User: The target is the RNA polymerase subunit Rpo5 from Nitrosopumilus maritimus: MATKKNQILVPDHIYVPKHEIISKTEAEEVLKKYNCKPTELPLIFVNDPAILGLGVKPGDMIKITRKSPTAGEGLYYRYVVEV

The starting antibody Fv is: VH: EVQLVESGGGLVQPGGSLRLSCAASGFTISIFAMNWVRQAPGKGLEWVGEIRLKSLGSTTHYAESVKGRFTISRDDSKNSLYLQMNSLKTEDTAVYYCARDPQEPSSGYDPSFREAPWGQGTTVTVSS VL: DIVMTQTPLSLSVTPGQPASISCKSSQSFPPIQAGASINWVLQKPGQSPQRLIYELSNRLSGVPDRFSGSGSGTDFTLKISRVEAEDVGVYYCMQSRPPHTFGQGTKLEIK

The predicted pose of the binder on its target:
């Protein structure tokens, strides 16, 4: 019946982790924590559907929050670049 | 279908020069990091260098063994990558591959960005 | 340069059995949250190389799910849950912080 638990599946449902722009101060703390330059982070294109409504600009840093009960880390970081 | 095709290999004497080309099709070369990788006969893979995305300034990096002698460039209008090799040495003898890095957008749904094609390679032989 | 050291350098496996290849780096890599730059590349006999895994554990398009990558810090592993005849070739780990460096390669053969 139901298929299936809701998750089914439906691949067209948008189940996207929370994406948010972080401040320059918070971004500096992230870079210091991981001892890296901004361009060494994984990238995200400015036109990515997950961030289109956020008013992002190239050079911003995006924090992605995933529901992860086990990793000890639910936070991922991306550096915004032009396409 | 994404594809890379190298050309320009050949036989050259030590101290000579060659320019390798890598033609890309099925994707826009300027939005991916591109690499040259070589393989000497009977040996493993050796990274030669990279050129980064245009939006990251098209910066290049090189293996120490080729720094100062090799130059990577990209021509966006021809969708092509180049390797200019100068002051060639016998230890530069190898098959040269161009390769595209994959790029995963955070949304993760565009499968073409998760492709990482390699060309078939072009052979450079440096001998007297 | 970051040195990548693979073990074993040669591996002979009965079809259907698992295989595991280890790669150790001379420097620690950041966790996946900040981008782990560890990759696995396969070169089948007579062919160009192909990337199997990028960013530690992500399979490229067309790579079967019997291939998995894992690890952290300086220790990384490629596992093949059930080896098939088409899996023969040389497997390289590679780190992609410039200058990129490859391990020595592990030759996988079928018994």
């Amino acid at each position: 019946m139901a298929t299936k638990k809701n998750q089914i599946l439906v691949p067209d449902h948008i189940y996207v982790p929370k994406h948010e722009i972080i401040s320059k101060t918070e971004a500096e703390e992230v870079l210091k924590k991981y001892n890296c330059k901004p361009t060494e982070l994984p990238l995200i294109f400015v036109n990515d559907p997950a961030i289109l409504g956020l008013g992002v600009k190239p050079g911003d840093m995006i924090k992605i929050t995933r529901k992860s009960p086990t990793a000890g880390e639910g936070l991922y970081y991306r550096y915004v670049v032009e396409v | 279908e994404v594809q890379l095709v190298e050309s320009g290999g050949g036989l050259v004497q030590p101290g000579g020069s060659l320019r390798l080309s890598c033609a890309a099709s099925g994707f826009t070369i300027s939005i991916f990091a591109m690499n040259w990788v070589r393989q000497a006969p009977g040996k493993g893979l050796e990274w030669v260098g990279e050129i980064r995305l245009k939006s990251l300034g098209s910066t290049t990096h090189y293996a120490e063994s080729v720094k100062g002698r090799f130059t990577i460039s990209r021509d966006d209008s021809k969708n092509s990558l180049y390797l200019q090799m100068n002051s060639l040495k016998t230890e530069d003898t190898a098959v040269y591959y161009c390769a595209r890095d994959p790029q995963e957008p955070s949304s993760g749904y565009d499968p073409s960005f998760r492709e990482a094609p390699w060309g078939q390679g072009t052979t450079v032989t440096v001998s007297s | 340069d970051i040195v990548m050291t693979q073990t074993p350098l040669s591996l002979s496996v009965t079809p259907g059995q698992p295989a595991s290849i280890s790669c150790k780096s001379s420097q620690s890599f950041p966790p996946i949250q900040a981008g782990a730059s560890i990759n696995w590349v396969l070169q089948k006999p007579g062919q160009s190389p192909q990337r199997l895994i990028y960013e530690l554990s992500n399979r490229l398009s067309g790579v079967p799910d019997r291939f998995s990558g894992s690890g952290s810090g300086t220790d990384f592993t490629l596992k093949i849950s059930r080896v098939e005849a088409e899996d023969v070739g040389v497997y390289y780990c590679m780190q992609s912080r410039p200058p990129h460096t490859f391990g020595q390669g592990t030759k996988l053969e079928i018994k």

Where do they meet?

Expert: The heavy chain covers a largely hydrophobic patch around target L43, F45 and V81, while the light chain reaches Y34, E40 and Y77. Binder residues carry H: or L:, target residues have no prefix, and numbering is sequential along each chain. All structures and outcomes here are computed, not measured in an assay.

User: H:F113 rests on F45. Would H:F113Y strengthen the binder's grip?

Expert: No, predicted binding stays roughly where it was. Tyrosine still meets F45, so either ring seems to serve, although the pose shifts. The start remains the running best.

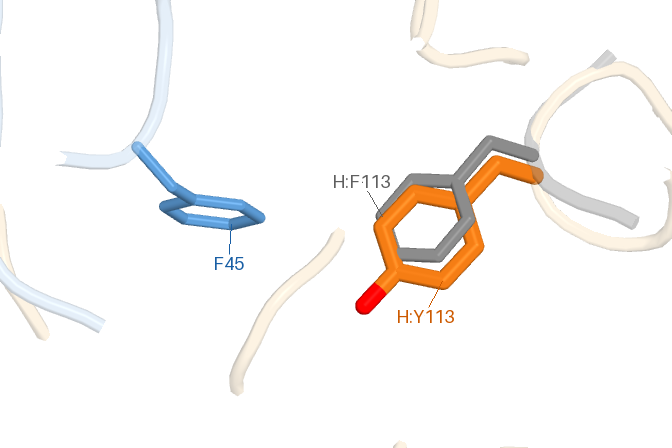
H:F113Y beside F45, with the old side chain gray, the new one orange and target residues blue. Throughout, dashed lines are the polar contacts of just the one model drawn; some don't hold up in repeat predictions, and the text doesn't count them.

User: H:L53 lies against L43 and F45, and L:P31 against Y34. True or false: H:L53Y/L:P31R would favor binding.

Expert: False; it is predicted to disfavor binding severely. No reliable pose emerges. The larger side chains may crowd the site, but neither can be singled out.

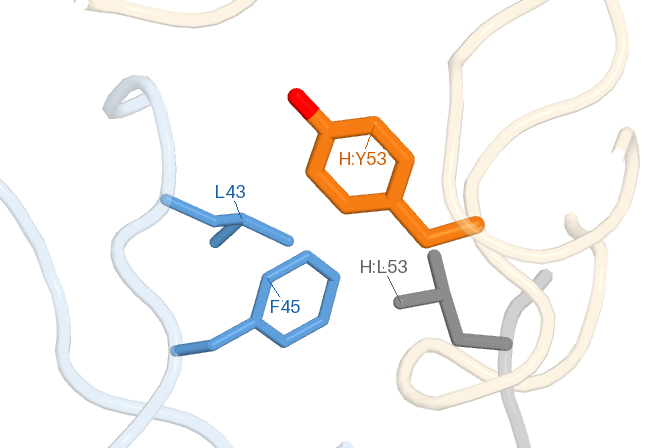
H:L53Y near L43 and F45.

User: H:Q103 contacts F45, and H:E104 grazes L43. After H:Q103G/H:E104S, how well does the antibody bind?

Expert: Probably less well, by the prediction. In a shifted pose, serine hydrogen-bonds to R78 and the L43 backbone, but glycine gives up F45. That lost packing may outweigh the new bonds.

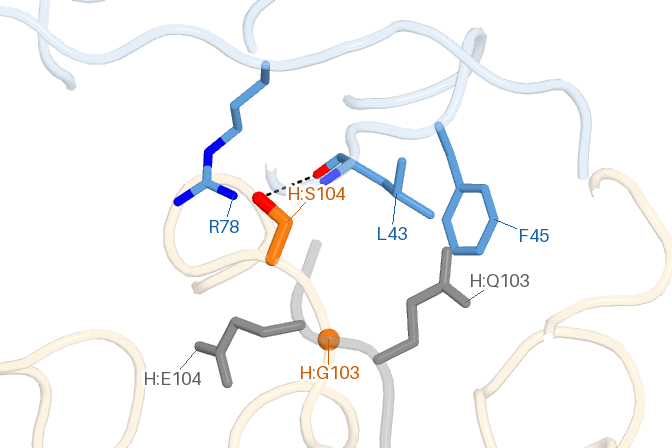
H:Q103G/H:E104S with L43, F45 and R78.

User: H:I31 touches V83, while L:Q33 lies on L75 and Y76 and pairs backbones with Y77. Say whether H:I31F/L:Q33Y raises binding.

Expert: It doesn't; it lowers predicted binding. Without a dependable pose, contacts cannot explain why.

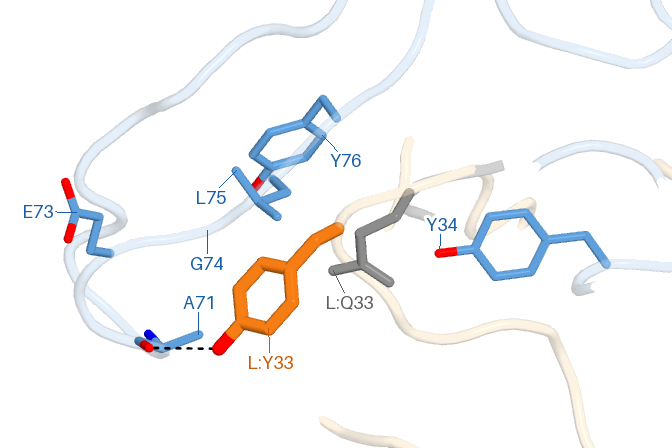
L:Q33Y near Y34, L75 and Y76.

User: H:S55 touches E82 and hydrogen-bonds to its backbone, and L:P31 meets Y34. What does H:S55I/L:P31S do to the complex?

Expert: It weakens the modelled complex, and the pose is uncertain. Isoleucine's bulk or the loss of proline's rigidity could be responsible.

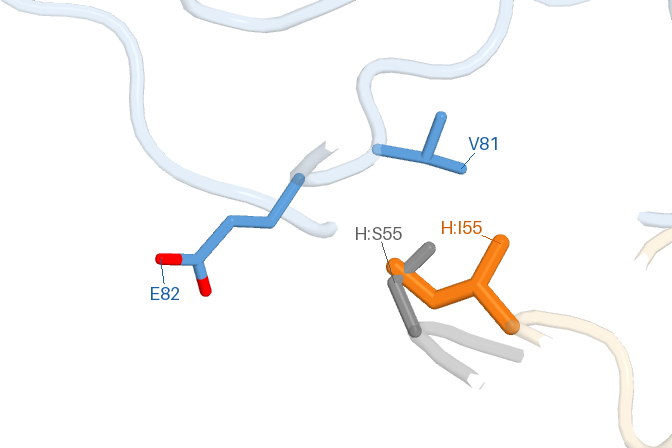
H:S55I beside V81 and E82.

User: L:I32 brushes Y76, and L:Q33 runs along L75 to Y77. Does the L:I32M/L:Q33I mutant outperform the running best?

Expert: No, they are predicted to perform alike. The pose moves, with methionine against Y34, L75 and Y77 and isoleucine against C36. The new packing apparently just offsets what is lost.

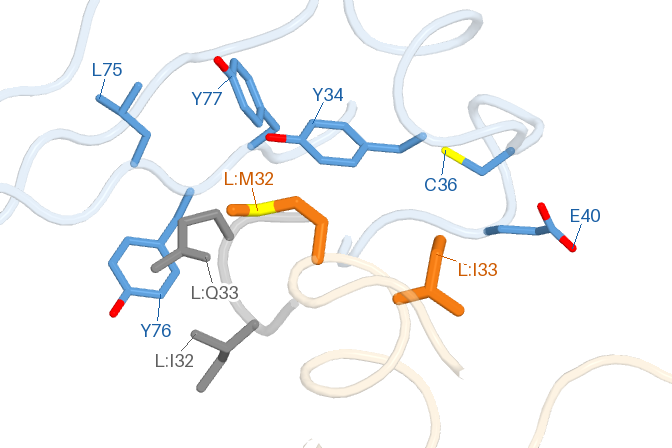
L:I32M/L:Q33I among Y34, C36, L75, Y76 and Y77.

User: L:G35 only skims P42. Would L:G35A strengthen the grip?

Expert: No, it probably weakens the predicted grip. Alanine finds no lasting contact, the pose shifts, and H:Y109 leaves P49. The loop may need glycine's backbone freedom.

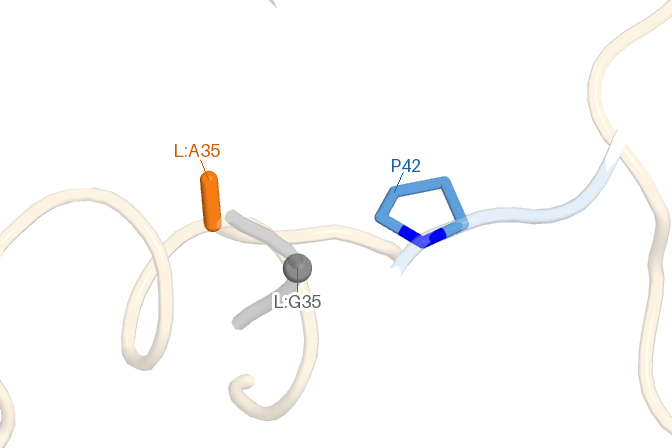
L:G35A near P42.

User: L:A34 touches Y34, and L:Q33 pairs with Y77. True or false: L:Q33W/L:A34Y would favor binding.

Expert: False; computed binding is essentially unaffected. Tryptophan covers C36, E40 and P42 and hydrogen-bonds to the E40 backbone, while tyrosine only grazes Y76. Losses, including the salt bridge from L:R97 to E40, may cancel the gain.

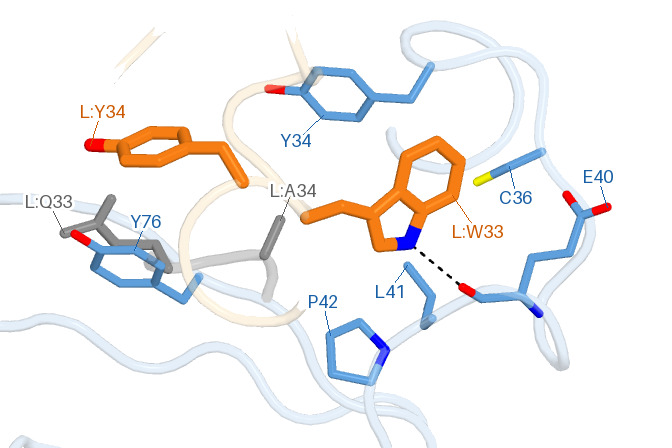
L:Q33W/L:A34Y with Y34, C36, E40, P42 and Y76.

User: H:S55 bonds to the E82 backbone, and L:P30 has no stable contact. How well does H:S55A/L:P30N bind?

Expert: Better than before in the prediction, so it becomes the running best. Asparagine rests on Y34 and hydrogen-bonds to its backbone, while alanine hardly reaches V81 and E82. The new bond may help, but neither replacement is isolated.

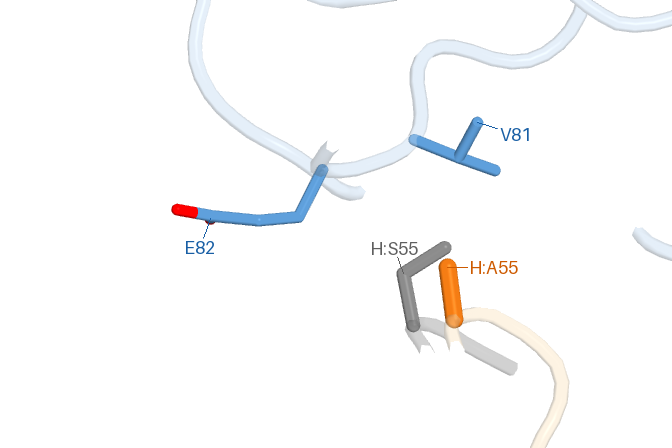
H:S55A beside V81 and E82.

User: H:S106 now hydrogen-bonds to D48. Say whether H:S106V raises binding.

Expert: It doesn't; predicted binding falls. Valine settles against N47, and H:Y109 loses P49. The acidic D48 likely prefers a hydroxyl partner, which valine cannot supply.

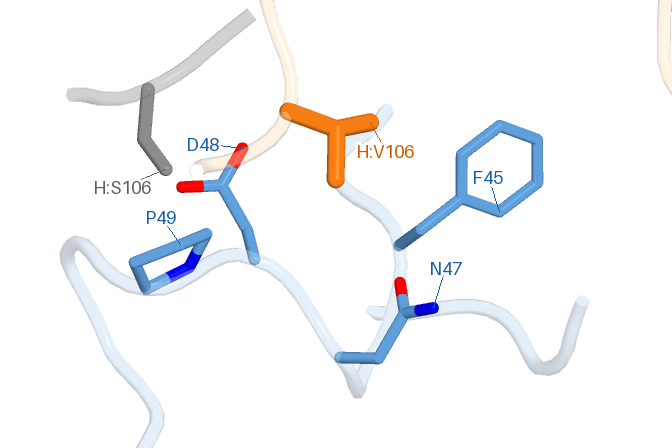
H:S106V with F45, N47, D48 and P49.

User: H:E104 now leans on R78, and L:I32 on Y34 and Y77. What does H:E104S/L:I32V do to the complex?

Expert: It strengthens the modelled complex, and both replacements carry forward. Serine lightly touches L43, I44, D48 and R78, while valine keeps Y34. Removing a negative charge near D48 may help. If so, the earlier probable setback with this serine may stem from H:Q103G.

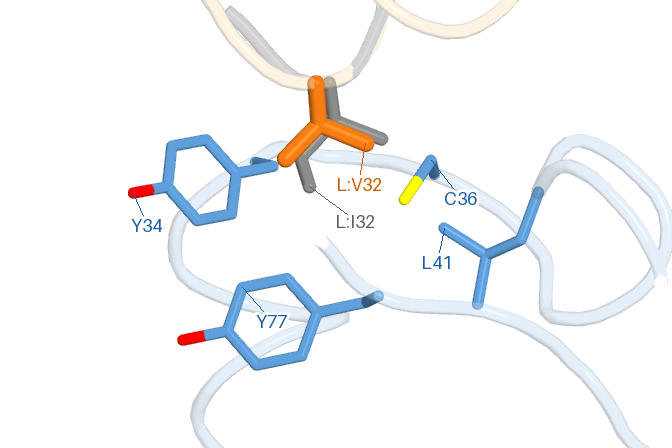
L:I32V near Y34, C36, L41 and Y77.

User: H:D110 has no persistent target contact, and L:A36 sits on P42. Does H:D110S/L:A36L outperform the running best?

Expert: No, it is predicted to underperform badly. Leucine reaches L41 and P42, but L:E55 loses both P42 and its salt bridge to R78. Leucine may displace this neighbor, or aspartate may have been shaping the heavy-chain loop.

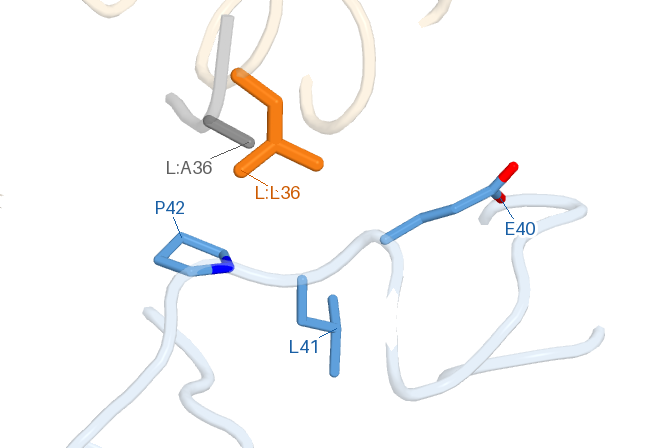
L:A36L beside E40, L41 and P42.

User: L:N30 holds Y34 through packing and a hydrogen bond. Would L:N30M strengthen the grip?

Expert: No, it greatly weakens the predicted grip. Methionine still touches Y34 but loses the bond, and H:L56 leaves T39. A long, flexible side chain may fit this loop position poorly.

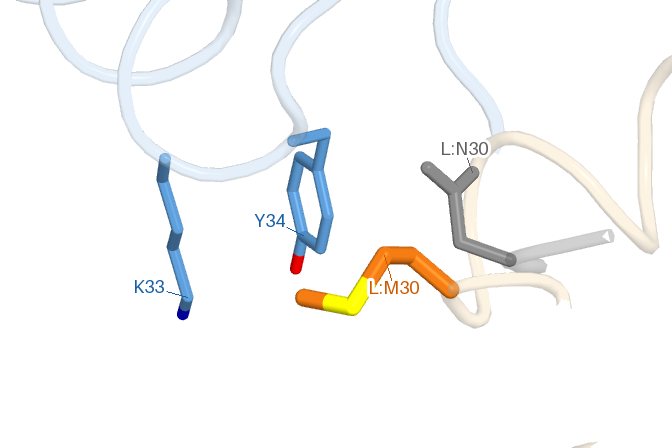
L:N30M near K33 and Y34.

User: H:S104 grazes L43, I44, D48 and R78, and L:N58 grazes R66 and R78. True or false: H:S104K/L:N58E would favor binding.

Expert: False; it is expected to disfavor binding strongly. The pose shifts, lysine lies on F45 as H:Q103 and H:F113 lose it, and glutamate finds no regular partner. Lysine's length and charge may be unwelcome near R78, though its effect is not isolated.

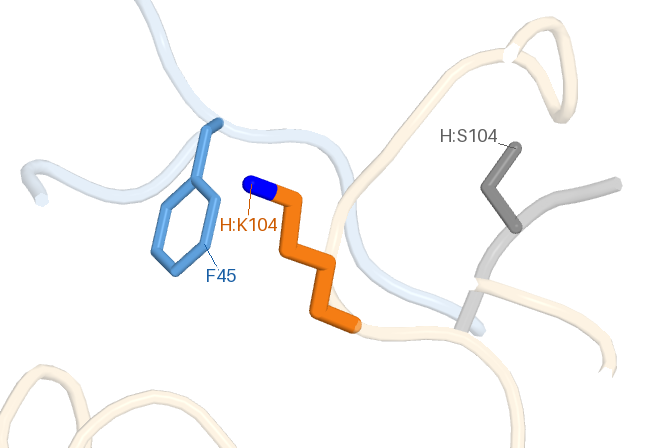
H:S104K beside F45.

User: H:S107 hydrogen-bonds to D48. After H:S107P, how well does the antibody bind?

Expert: Better than before, by the prediction, making this the running best. Proline nestles against I14 and V16, and L:R97 regains its salt bridge to E40. The nonpolar ring likely suits those aliphatic residues and may stiffen the loop, while H:S106 still serves D48.

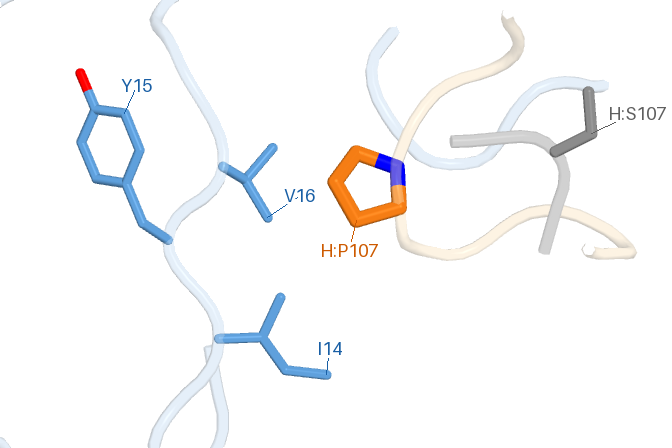
H:S107P with I14, Y15 and V16.

User: L:N30 bonds to Y34, which L:V32 also touches. Does L:N30P/L:V32I, restoring both starting residues, outperform the running best?

Expert: No, they are predicted to perform alike, so asparagine and valine stay. Proline skims Y34, isoleucine meets Y76, and L:P31 picks up Y34. The asparagine's bond thus looks dispensable here, and its loss alone may not explain the methionine result.

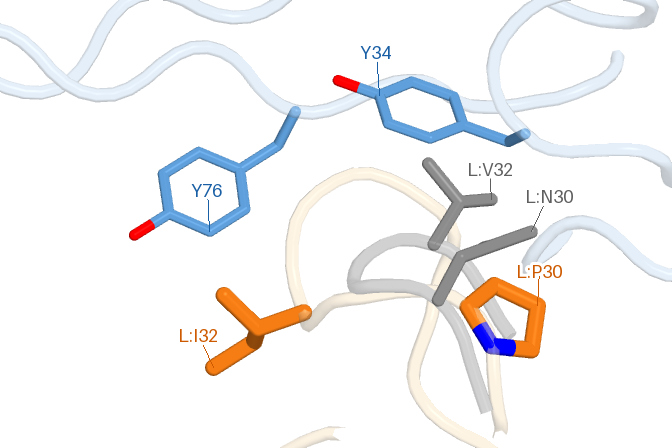
L:N30P/L:V32I near Y34 and Y76.

User: H:L53 rests on L43, and L:Q33 now only brushes Y34 and N35. Say whether H:L53S/L:Q33Y raises binding.

Expert: It doesn't; computed binding drops sharply. Tyrosine gains Y34, C36 and L41, but serine loses hold of the target and H:P107 leaves I14 and V16. The lost hydrophobic contacts plausibly outweigh the new ones.

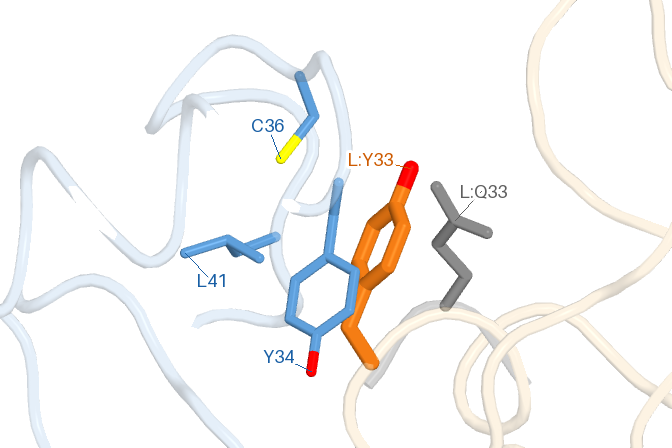
L:Q33Y with Y34, C36 and L41.

User: L:Q33 brushes Y34 and N35, and L:A36 sits on P42. What does L:Q33H/L:A36K do to the complex?

Expert: It weakens the modelled complex. Histidine makes only glancing contacts, while lysine spans E40 to P42 and hydrogen-bonds to the L41 backbone. Meanwhile H:R52 loses its bond to T39, H:L56 leaves Y79, and H:P107 leaves I14. As with leucine, bulk replacing L:A36 may unsettle contacts elsewhere.

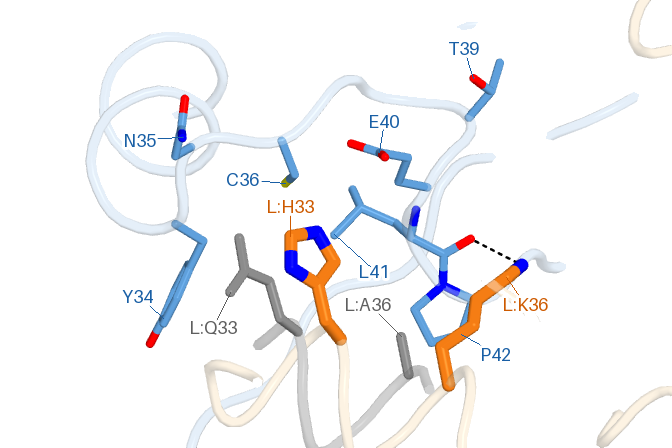
L:Q33H/L:A36K among Y34, N35, E40, L41 and P42.

User: Which design is best overall?

Expert: The one carrying H:S55A/H:E104S/H:S107P/L:P30N/L:I32V, predicted to bind far better than the start, with a confidently modelled interface: VH: EVQLVESGGGLVQPGGSLRLSCAASGFTISIFAMNWVRQAPGKGLEWVGEIRLKALGSTTHYAESVKGRFTISRDDSKNSLYLQMNSLKTEDTAVYYCARDPQSPSPGYDPSFREAPWGQGTTVTVSS VL: DIVMTQTPLSLSVTPGQPASISCKSSQSFNPVQAGASINWVLQKPGQSPQRLIYELSNRLSGVPDRFSGSGSGTDFTLKISRVEAEDVGVYYCMQSRPPHTFGQGTKLEIK

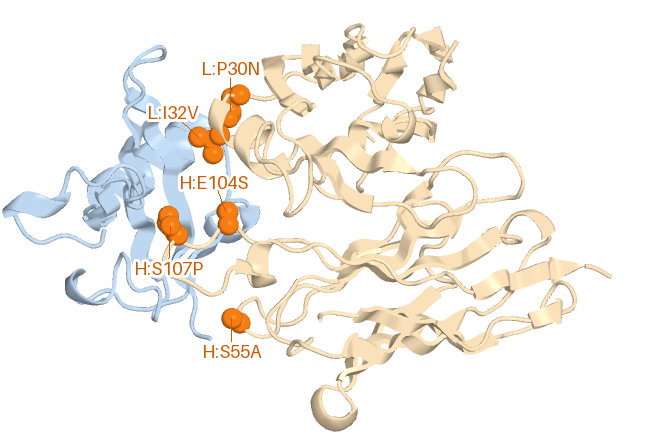
The whole final complex, with the target pale blue, the binder pale orange and side chains differing from the start as orange spheres.

User: What does this target want from a binder?

Expert: The predictions favor covering F45 with H:Q103 and the aromatic H:Y109 and H:F113, the last also tolerating tyrosine. Aliphatic H:L53 and H:L56 cover L43. Single replacements give the clearest support to a hydroxyl at H:S106 for D48 and a proline at H:P107 for I14 and V16.

Around that core, the favored design pairs L:E55 with R78 and L:R97 with E40 by charge, while H:R52 hydrogen-bonds to the T39 backbone and the small H:S104 to R78. Compact L:N30 and L:V32 meet Y34, although proline and isoleucine together do about as well.

The predictions argue against methionine in place of L:N30 and probably against alanine in place of L:G35. Paired replacements also caution against enlarging L:A36, replacing H:S104 with lysine, or exchanging H:L53 for tyrosine or serine. No mutant replacing L:Q33 improves predicted binding, which suggests that extra local contacts are worth little when established ones are lost.